# Designing a minibinder against an archaeal Toprim domain protein

The surface covered by this binder lies on a Toprim domain-containing protein from Archaea. It is a largely helical patch, with a hydrophobic centre and charged side chains around the rim. The binder is a miniprotein of 73 residues. All structures and binding effects described here were predicted by computation, and none was measured in a laboratory.

Target sequence: MIDAYIEKNLKVPVIVEGAKDSEALRELGFKGKIIVFNSGLSVVAFCEELSYRESRLIILVDFDRTGSILRKRLSSLLSASIQEVDTDLWEYIRGHFPIRTVEELPSIIGLVGKEVQGNHGTRKAPRNKVK

Starting binder: PHFTAFDIVLLLARRLDNGDDPDEPGEGGMPTMAEQIRRARAMARAEGEDEDVFELIDELEADYRRARRRAAQ

Predicted complex (target, then binder):
């Protein structure tokens, strides 16, 4: 799951809540555009600015109650003008891991990668070779 | 309007996460956290916000009170 989004991020920006979240995604190998939510703007103003610049977005804000509400509001506002607003990674992480912030992802992914349960992931996509 | 109760909640949450002084006004004329809590509740009521926003305000107020206790030396 994460590996697919690292690939997608090469072409599609990811929205995060803060600079530490951006640093966490870089640590995981995200190399594309990362947009930090600007708390100096209202949510509406932030979405209006994005609508002029972007056509596809991945939302990866925090997973606590604040982040859940923010995700819903961003998705609702942006879907009126943005061709694709992707919340699937956010929903996957929130449903499978007991973390509150994107900043925590490197610790959790590293732990899962060391255990057998890490074999769930698509972090090594070419599983098709087992023909 | 462009500004809602949830925008205040986001600012408050960020200030608490950053460890800002709970008793001081923010930079740029930003009100104190206590004022933000009061304004967020008043605006949320006026806007007819969902219960999850009120629950979030309550959680942040609890965090604010805890931060104040730590700062009271």

In the starting model, binder helix 1 laid Phe6 and Leu10 on a patch formed by target Phe37, Val43, Ile69, Leu70 and Arg73, while binder Asp7 hydrogen-bonded to the backbone of target Val43. From helix 3, binder Leu56 rested on target Arg65, Thr66 and Ile69, and nearby acidic residues paired with the target's basic rim. Each mutant was compared with the parent sequence, meaning the best design up to that point.

## The binder's N-terminal loop

Asparagine in place of binder Thr4 was inferior by the score. Both side chains only grazed target Arg73, so the local contacts offered little explanation. Farther away, binder Asp52 lost its salt bridge to target Lys72.

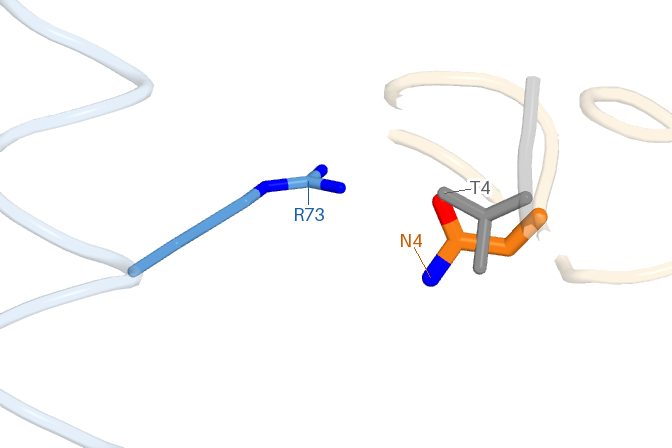
Asparagine in place of binder Thr4 near target Arg73, with the old side chain gray, the new one orange and target residues blue. Each close-up shows one of several predicted models, with close polar atoms joined by dashes; some don't hold up in repeat predictions, and the text doesn't count them.

Proline in place of binder His2 left the score about level. The histidine had lain against target Val44 and made a backbone hydrogen bond to target Ser42, which the proline merely brushed. Binder Pro1 took up packing on target Val44 and Ala45, perhaps making up the loss. His2 was kept.

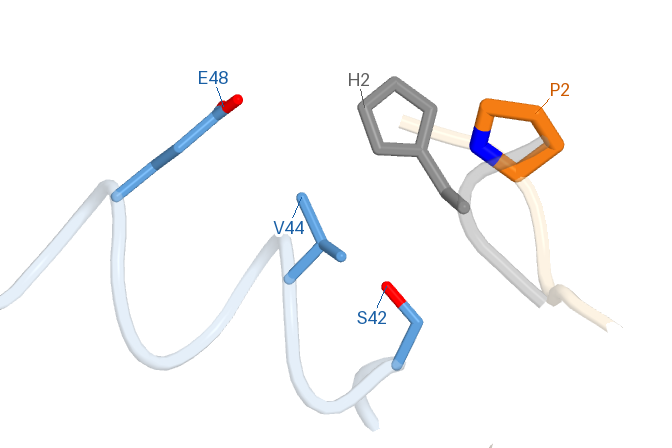
Proline in place of binder His2, with target Ser42, Val44 and Glu48.

## The central contacts of helices 1 and 3

With lysine in place of binder Leu56, the mutant was far inferior by the score. Leucine had covered target Ile69 and its neighbours Arg65 and Thr66, whereas the mutant could not be docked reliably. A positive charge probably suited neither the hydrophobic isoleucine nor the adjacent arginine.

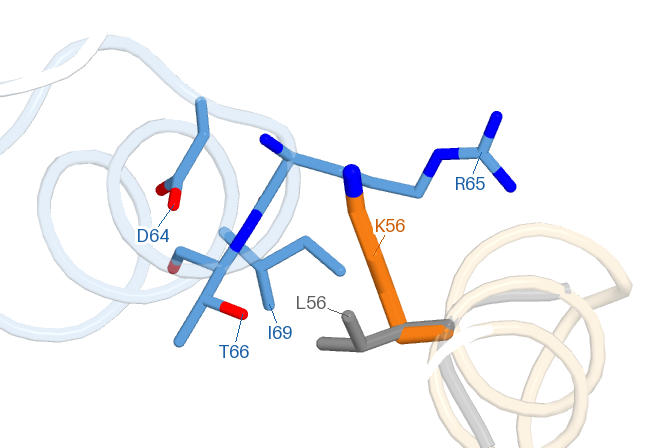
Lysine in place of binder Leu56, laid onto the earlier pose, with target Asp64, Arg65, Thr66 and Ile69.

Tyrosine in place of binder Asp7 also proved inferior, and its placement on the target was uncertain. The aspartate had sat against target Ser42 while hydrogen-bonding to the Val43 backbone. A short carboxylate is a good partner for an exposed backbone amide, and a large ring presumably could not occupy the same niche.

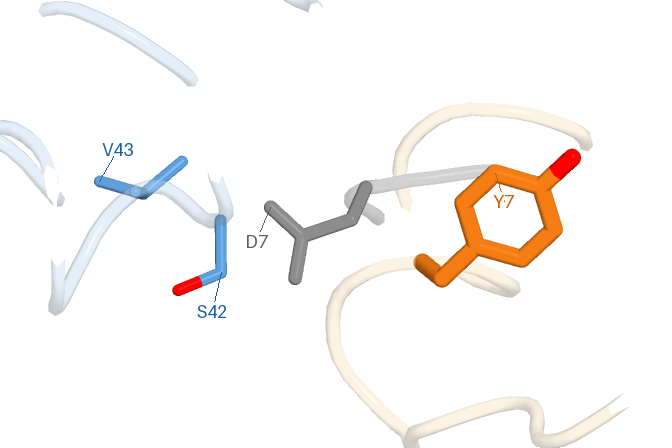
Tyrosine in place of binder Asp7, with target Ser42 and Val43.

## The binder's long loop and the charged rim

Glutamate in place of binder Met30 was superior by the score and entered the parent sequence. Neither residue, in the loop after helix 1, had a lasting contact with the target. Packing nevertheless appeared between binder Phe3 and target Leu41, binder Phe6 and target Thr66, and binder Arg14 and target Asp62. The effect was probably indirect, perhaps through the loop's conformation.

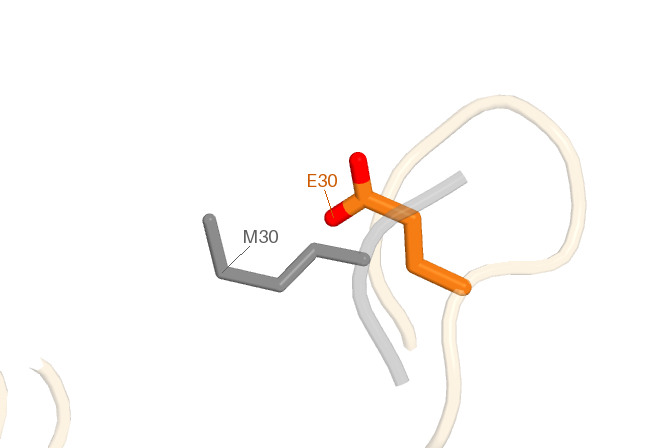
Glutamate in place of binder Met30, with no target residue close enough to draw.

Putting glutamate in place of binder Asp17 gave an inferior score. Either acid formed a salt bridge with target Arg100 while lying near the like charges of target Asp62 and Asp64. Binder Arg14, however, lost its salt bridges to both of those aspartates, which suggested that the extra methylene had disturbed a closely balanced cluster of charges.

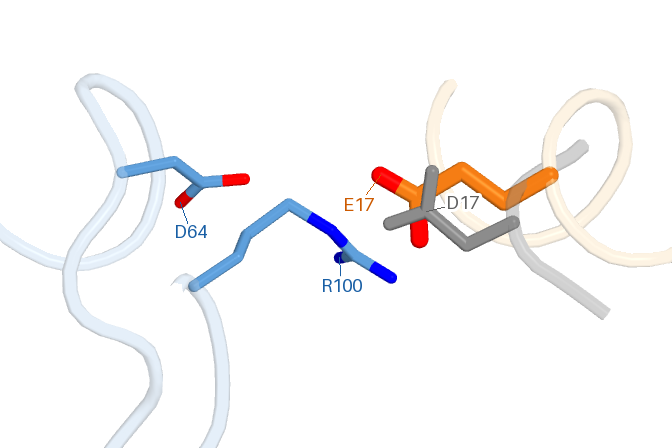
Glutamate in place of binder Asp17, with target Asp64 and Arg100.

The same lengthening in helix 3, glutamate in place of binder Asp52, was likewise inferior. The aspartate had rested on target Ile69, while the glutamate reached target Lys72 to form a salt bridge. Helix 1 rearranged its contacts too, with binder Phe6 leaving target Thr66 and Leu70 and binder Leu10 trading target Phe37 for Ile69. An exposed ion pair apparently did not pay for the disturbance.

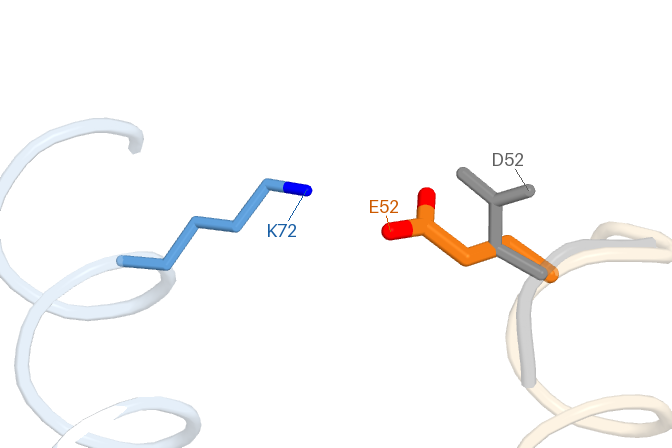
Glutamate in place of binder Asp52, with target Lys72 and the old binder laid onto the new pose.

## Binder positions away from the contact face

Proline in place of binder Glu27 came out far inferior by the score. This loop position had no persistent target contact in either form, yet the binder moved. Its Asp17 gained hydrogen bonds to target Thr66, while its Phe3, Phe6 and Leu10 each lost a packing partner. Proline restricts the backbone and may have forced the loop into a less suitable shape.

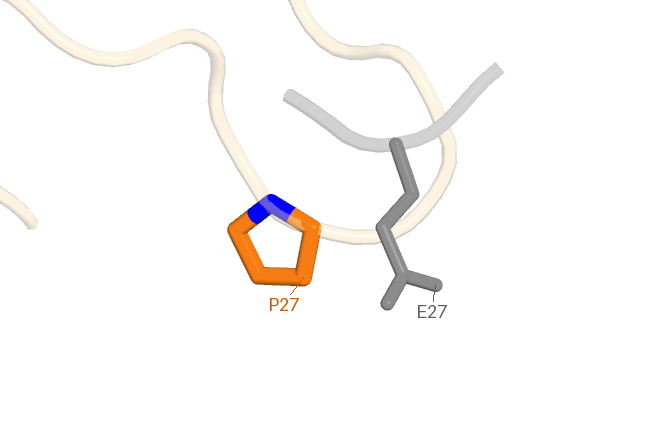
Proline in place of binder Glu27, with the old binder laid onto the new pose and no target residue close enough to draw.

Leucine in place of binder Gln36 made no clear difference to the score and was not retained. Neither side chain, in helix 2, engaged the target consistently. Binder Phe6 lost packing on target Val43, Thr66 and Leu70, but binder Leu10 gained target Ile69 and binder Ala13 gained target Thr66, in what seemed an even exchange.

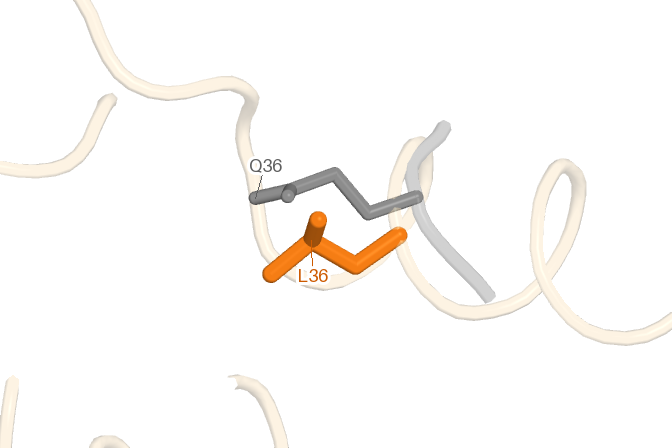
Leucine in place of binder Gln36, with the old binder laid onto the new pose and no target residue close enough to draw.

Glutamate in place of the binder's own Arg65 made the mutant far inferior. This helix 3 position stayed off the target before and after, but the pose shifted. Binder Phe3 left target Leu41 and Ser42, and binder Asp17 found a salt bridge with target Arg65. The charge reversal may have upset interactions within the binder, though the interface contacts could not establish that.

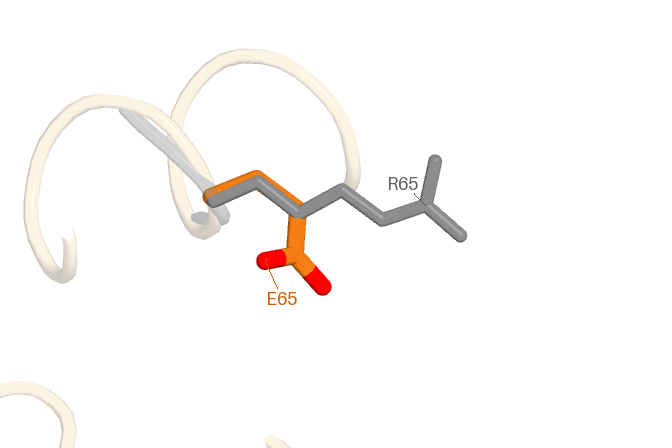
Glutamate in place of binder Arg65, with the old binder laid onto the new pose and no target residue close enough to draw.

## Around target Ile69 and behind the interface

Tyrosine in place of binder Leu56 was far inferior by the score. Where leucine had fitted against target Arg65, Thr66 and Ile69, tyrosine made only glancing contact with Ile69 and Lys72. The binder slid to a different position, taking its Phe6 off target Leu70 and its Leu10 off target Phe37. As with lysine, a longer side chain with a polar tip seemed a poor match for this spot.

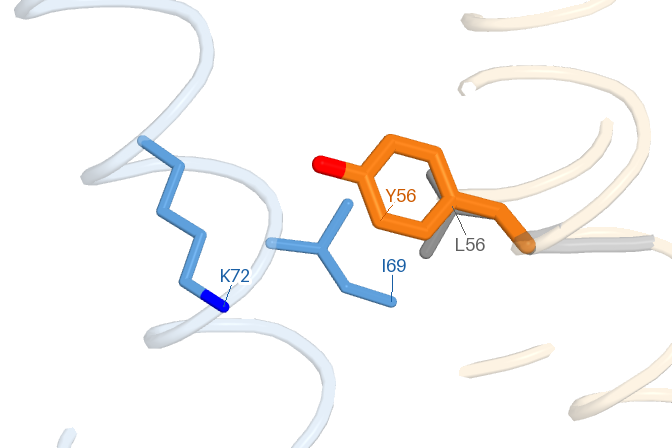
Tyrosine in place of binder Leu56, with target Ile69 and Lys72 and the old binder laid onto the new pose.

Isoleucine in place of binder Thr32 yielded a superior score, and it joined Glu30 in the parent sequence. This helix 2 residue had no regular target contact in either version, but the binder settled differently. Its Val9 and Leu10 came to rest on target Ile69, and its His2 made a backbone hydrogen bond to target Ser42, while its Phe6 gave up target Val43 and Thr66. A more hydrophobic side chain may have altered how the binder's helices packed together.

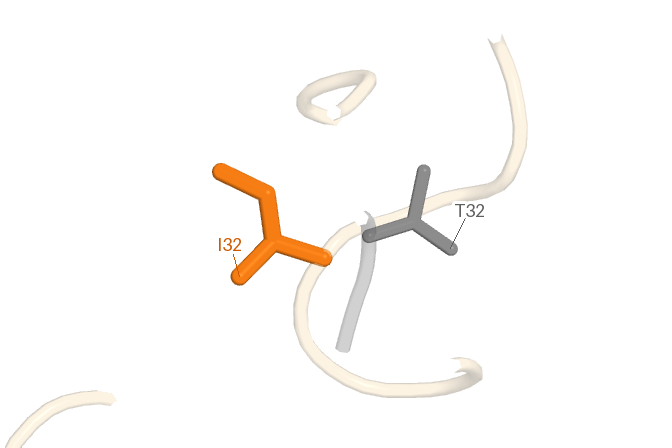
Isoleucine in place of binder Thr32, with the old binder laid onto the new pose and no target residue close enough to draw.

## Along helix 1

With tyrosine in place of binder Leu16, the score was far inferior. The ring packed against target Arg65, which leucine had hardly reached, but that arginine lost both its salt bridge to binder Asp17 and its contact with binder Leu60. Binder Asp7 also lost its hydrogen bond to the target backbone. The added contact appeared to come at the expense of more useful ones.

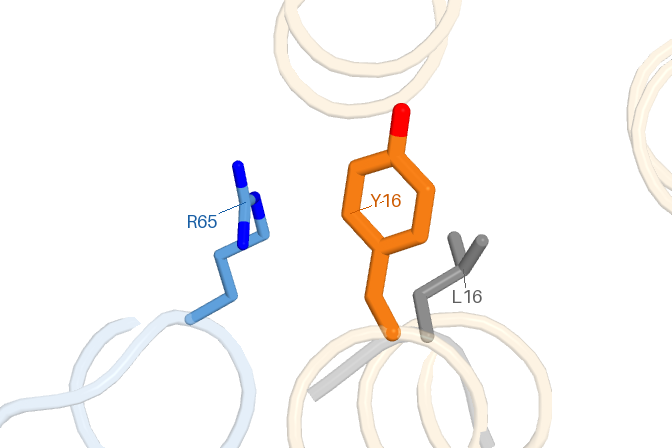
Tyrosine in place of binder Leu16, with target Arg65.

Isoleucine in place of binder Asp7 was also far inferior, and no dependable model of the complex emerged. An isoleucine side chain cannot make the aspartate's hydrogen bond to the backbone of target Val43. Together with the tyrosine result, this pointed to a need for a small polar acceptor beside target Ser42.

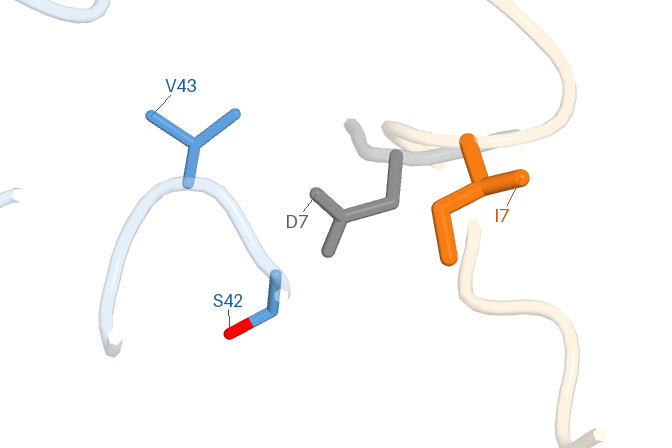
Isoleucine in place of binder Asp7, with target Ser42 and Val43.

A mutant with isoleucine in place of binder Val9 was superior by the score and became the parent sequence. Both residues packed on target Ile69, and the extra methylene plausibly filled that hydrophobic contact more completely. Binder Thr4 also acquired a hydrogen bond to target Arg73.

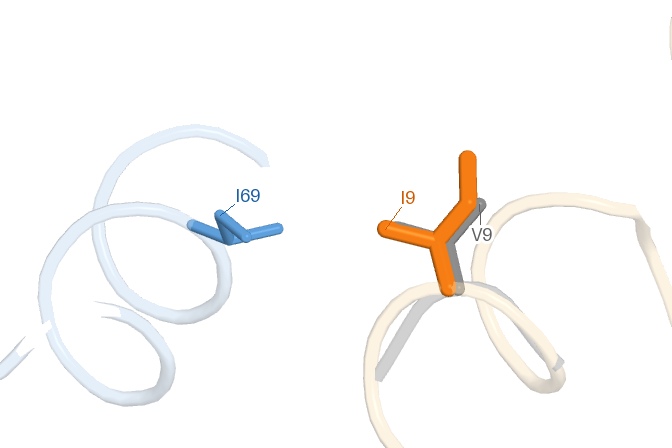
Isoleucine in place of binder Val9, with target Ile69.

## Helix 3 opposite target Arg65 and Ile69

Tryptophan in place of binder Leu60 scored as inferior. Leucine had lain along target Arg65, whereas the indole packed on target Ile69. Binder Ile9 lost its own contact with that residue, so the large ring may have competed for the same surface. The hydrogen bond from binder Thr4 to target Arg73 disappeared as well.

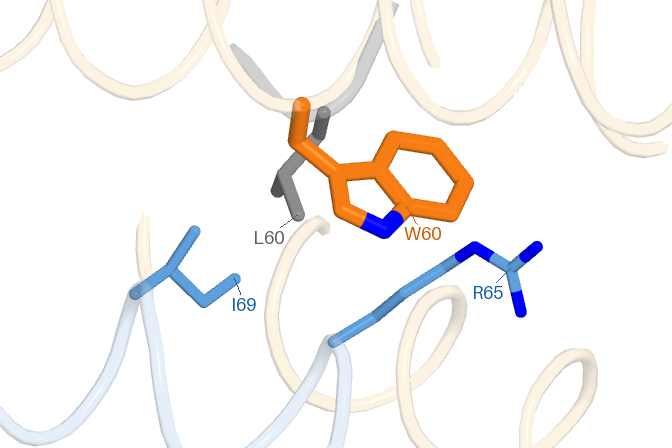
Tryptophan in place of binder Leu60, with target Arg65 and Ile69 and the old binder laid onto the new pose.

Phenylalanine in place of binder Leu56 was far inferior by the score. It kept leucine's contact with target Ile69 and added Lys72, but binder His2 came off target Val44 and binder Thr4 lost its bond to target Arg73. Since lysine, tyrosine and a purely hydrophobic ring had all done badly here, leucine's size and shape probably mattered beyond its hydrophobicity.

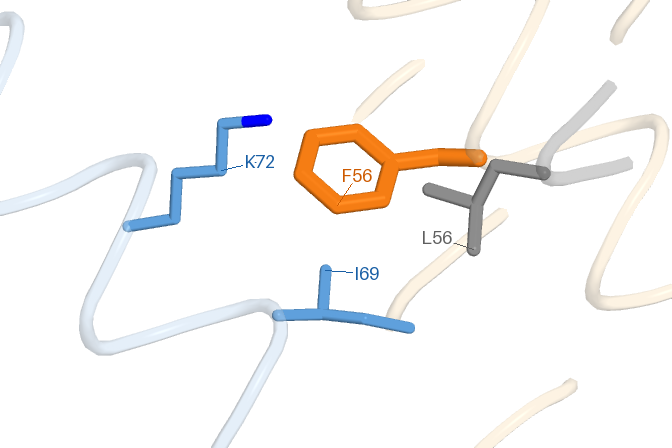
Phenylalanine in place of binder Leu56, with target Ile69 and Lys72.

## The assembled interface

The best design carried three changes: glutamate in place of Met30, isoleucine in place of Thr32 and isoleucine in place of Val9. It was far superior to the starting binder by the score, and its interface was predicted with confidence.

Final binder: PHFTAFDIILLLARRLDNGDDPDEPGEGGEPIMAEQIRRARAMARAEGEDEDVFELIDELEADYRRARRRAAQ

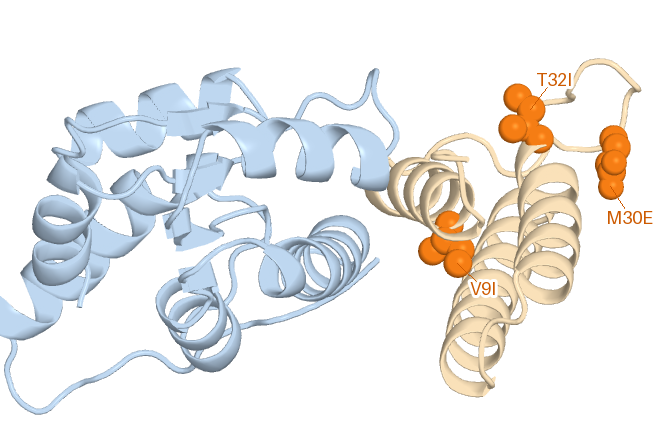
The whole final complex, with the target pale blue, the binder pale orange and the side chains that differ from the start as orange spheres.

The predictions favored a hydrophobic cluster around target Ile69, supplied by binder Phe6, Ile9, Leu10 and Leu56, with Leu10 also covering target Leu70. Isoleucine was preferred to valine at binder position 9, and leucine to every alternative tried at 56. At one edge, the models favored binder Asp7 against the backbone of target Val43, with binder His2 and Thr4 hydrogen-bonding to target Glu48 and Arg73. At the other, they favored a short acid at binder position 17, which paired with target Arg65 and Arg100, while binder Leu16, Leu60 and Asp63 helped enclose that Arg65.

Away from the target, the predictions preferred Glu30 and Ile32 in the binder, and disfavored proline at 27 and glutamate at 65. On the contact face, they argued against aromatic rings at binder positions 7, 16, 56 and 60, isoleucine at 7, lysine at 56, asparagine at 4, and longer acids at 17 and 52.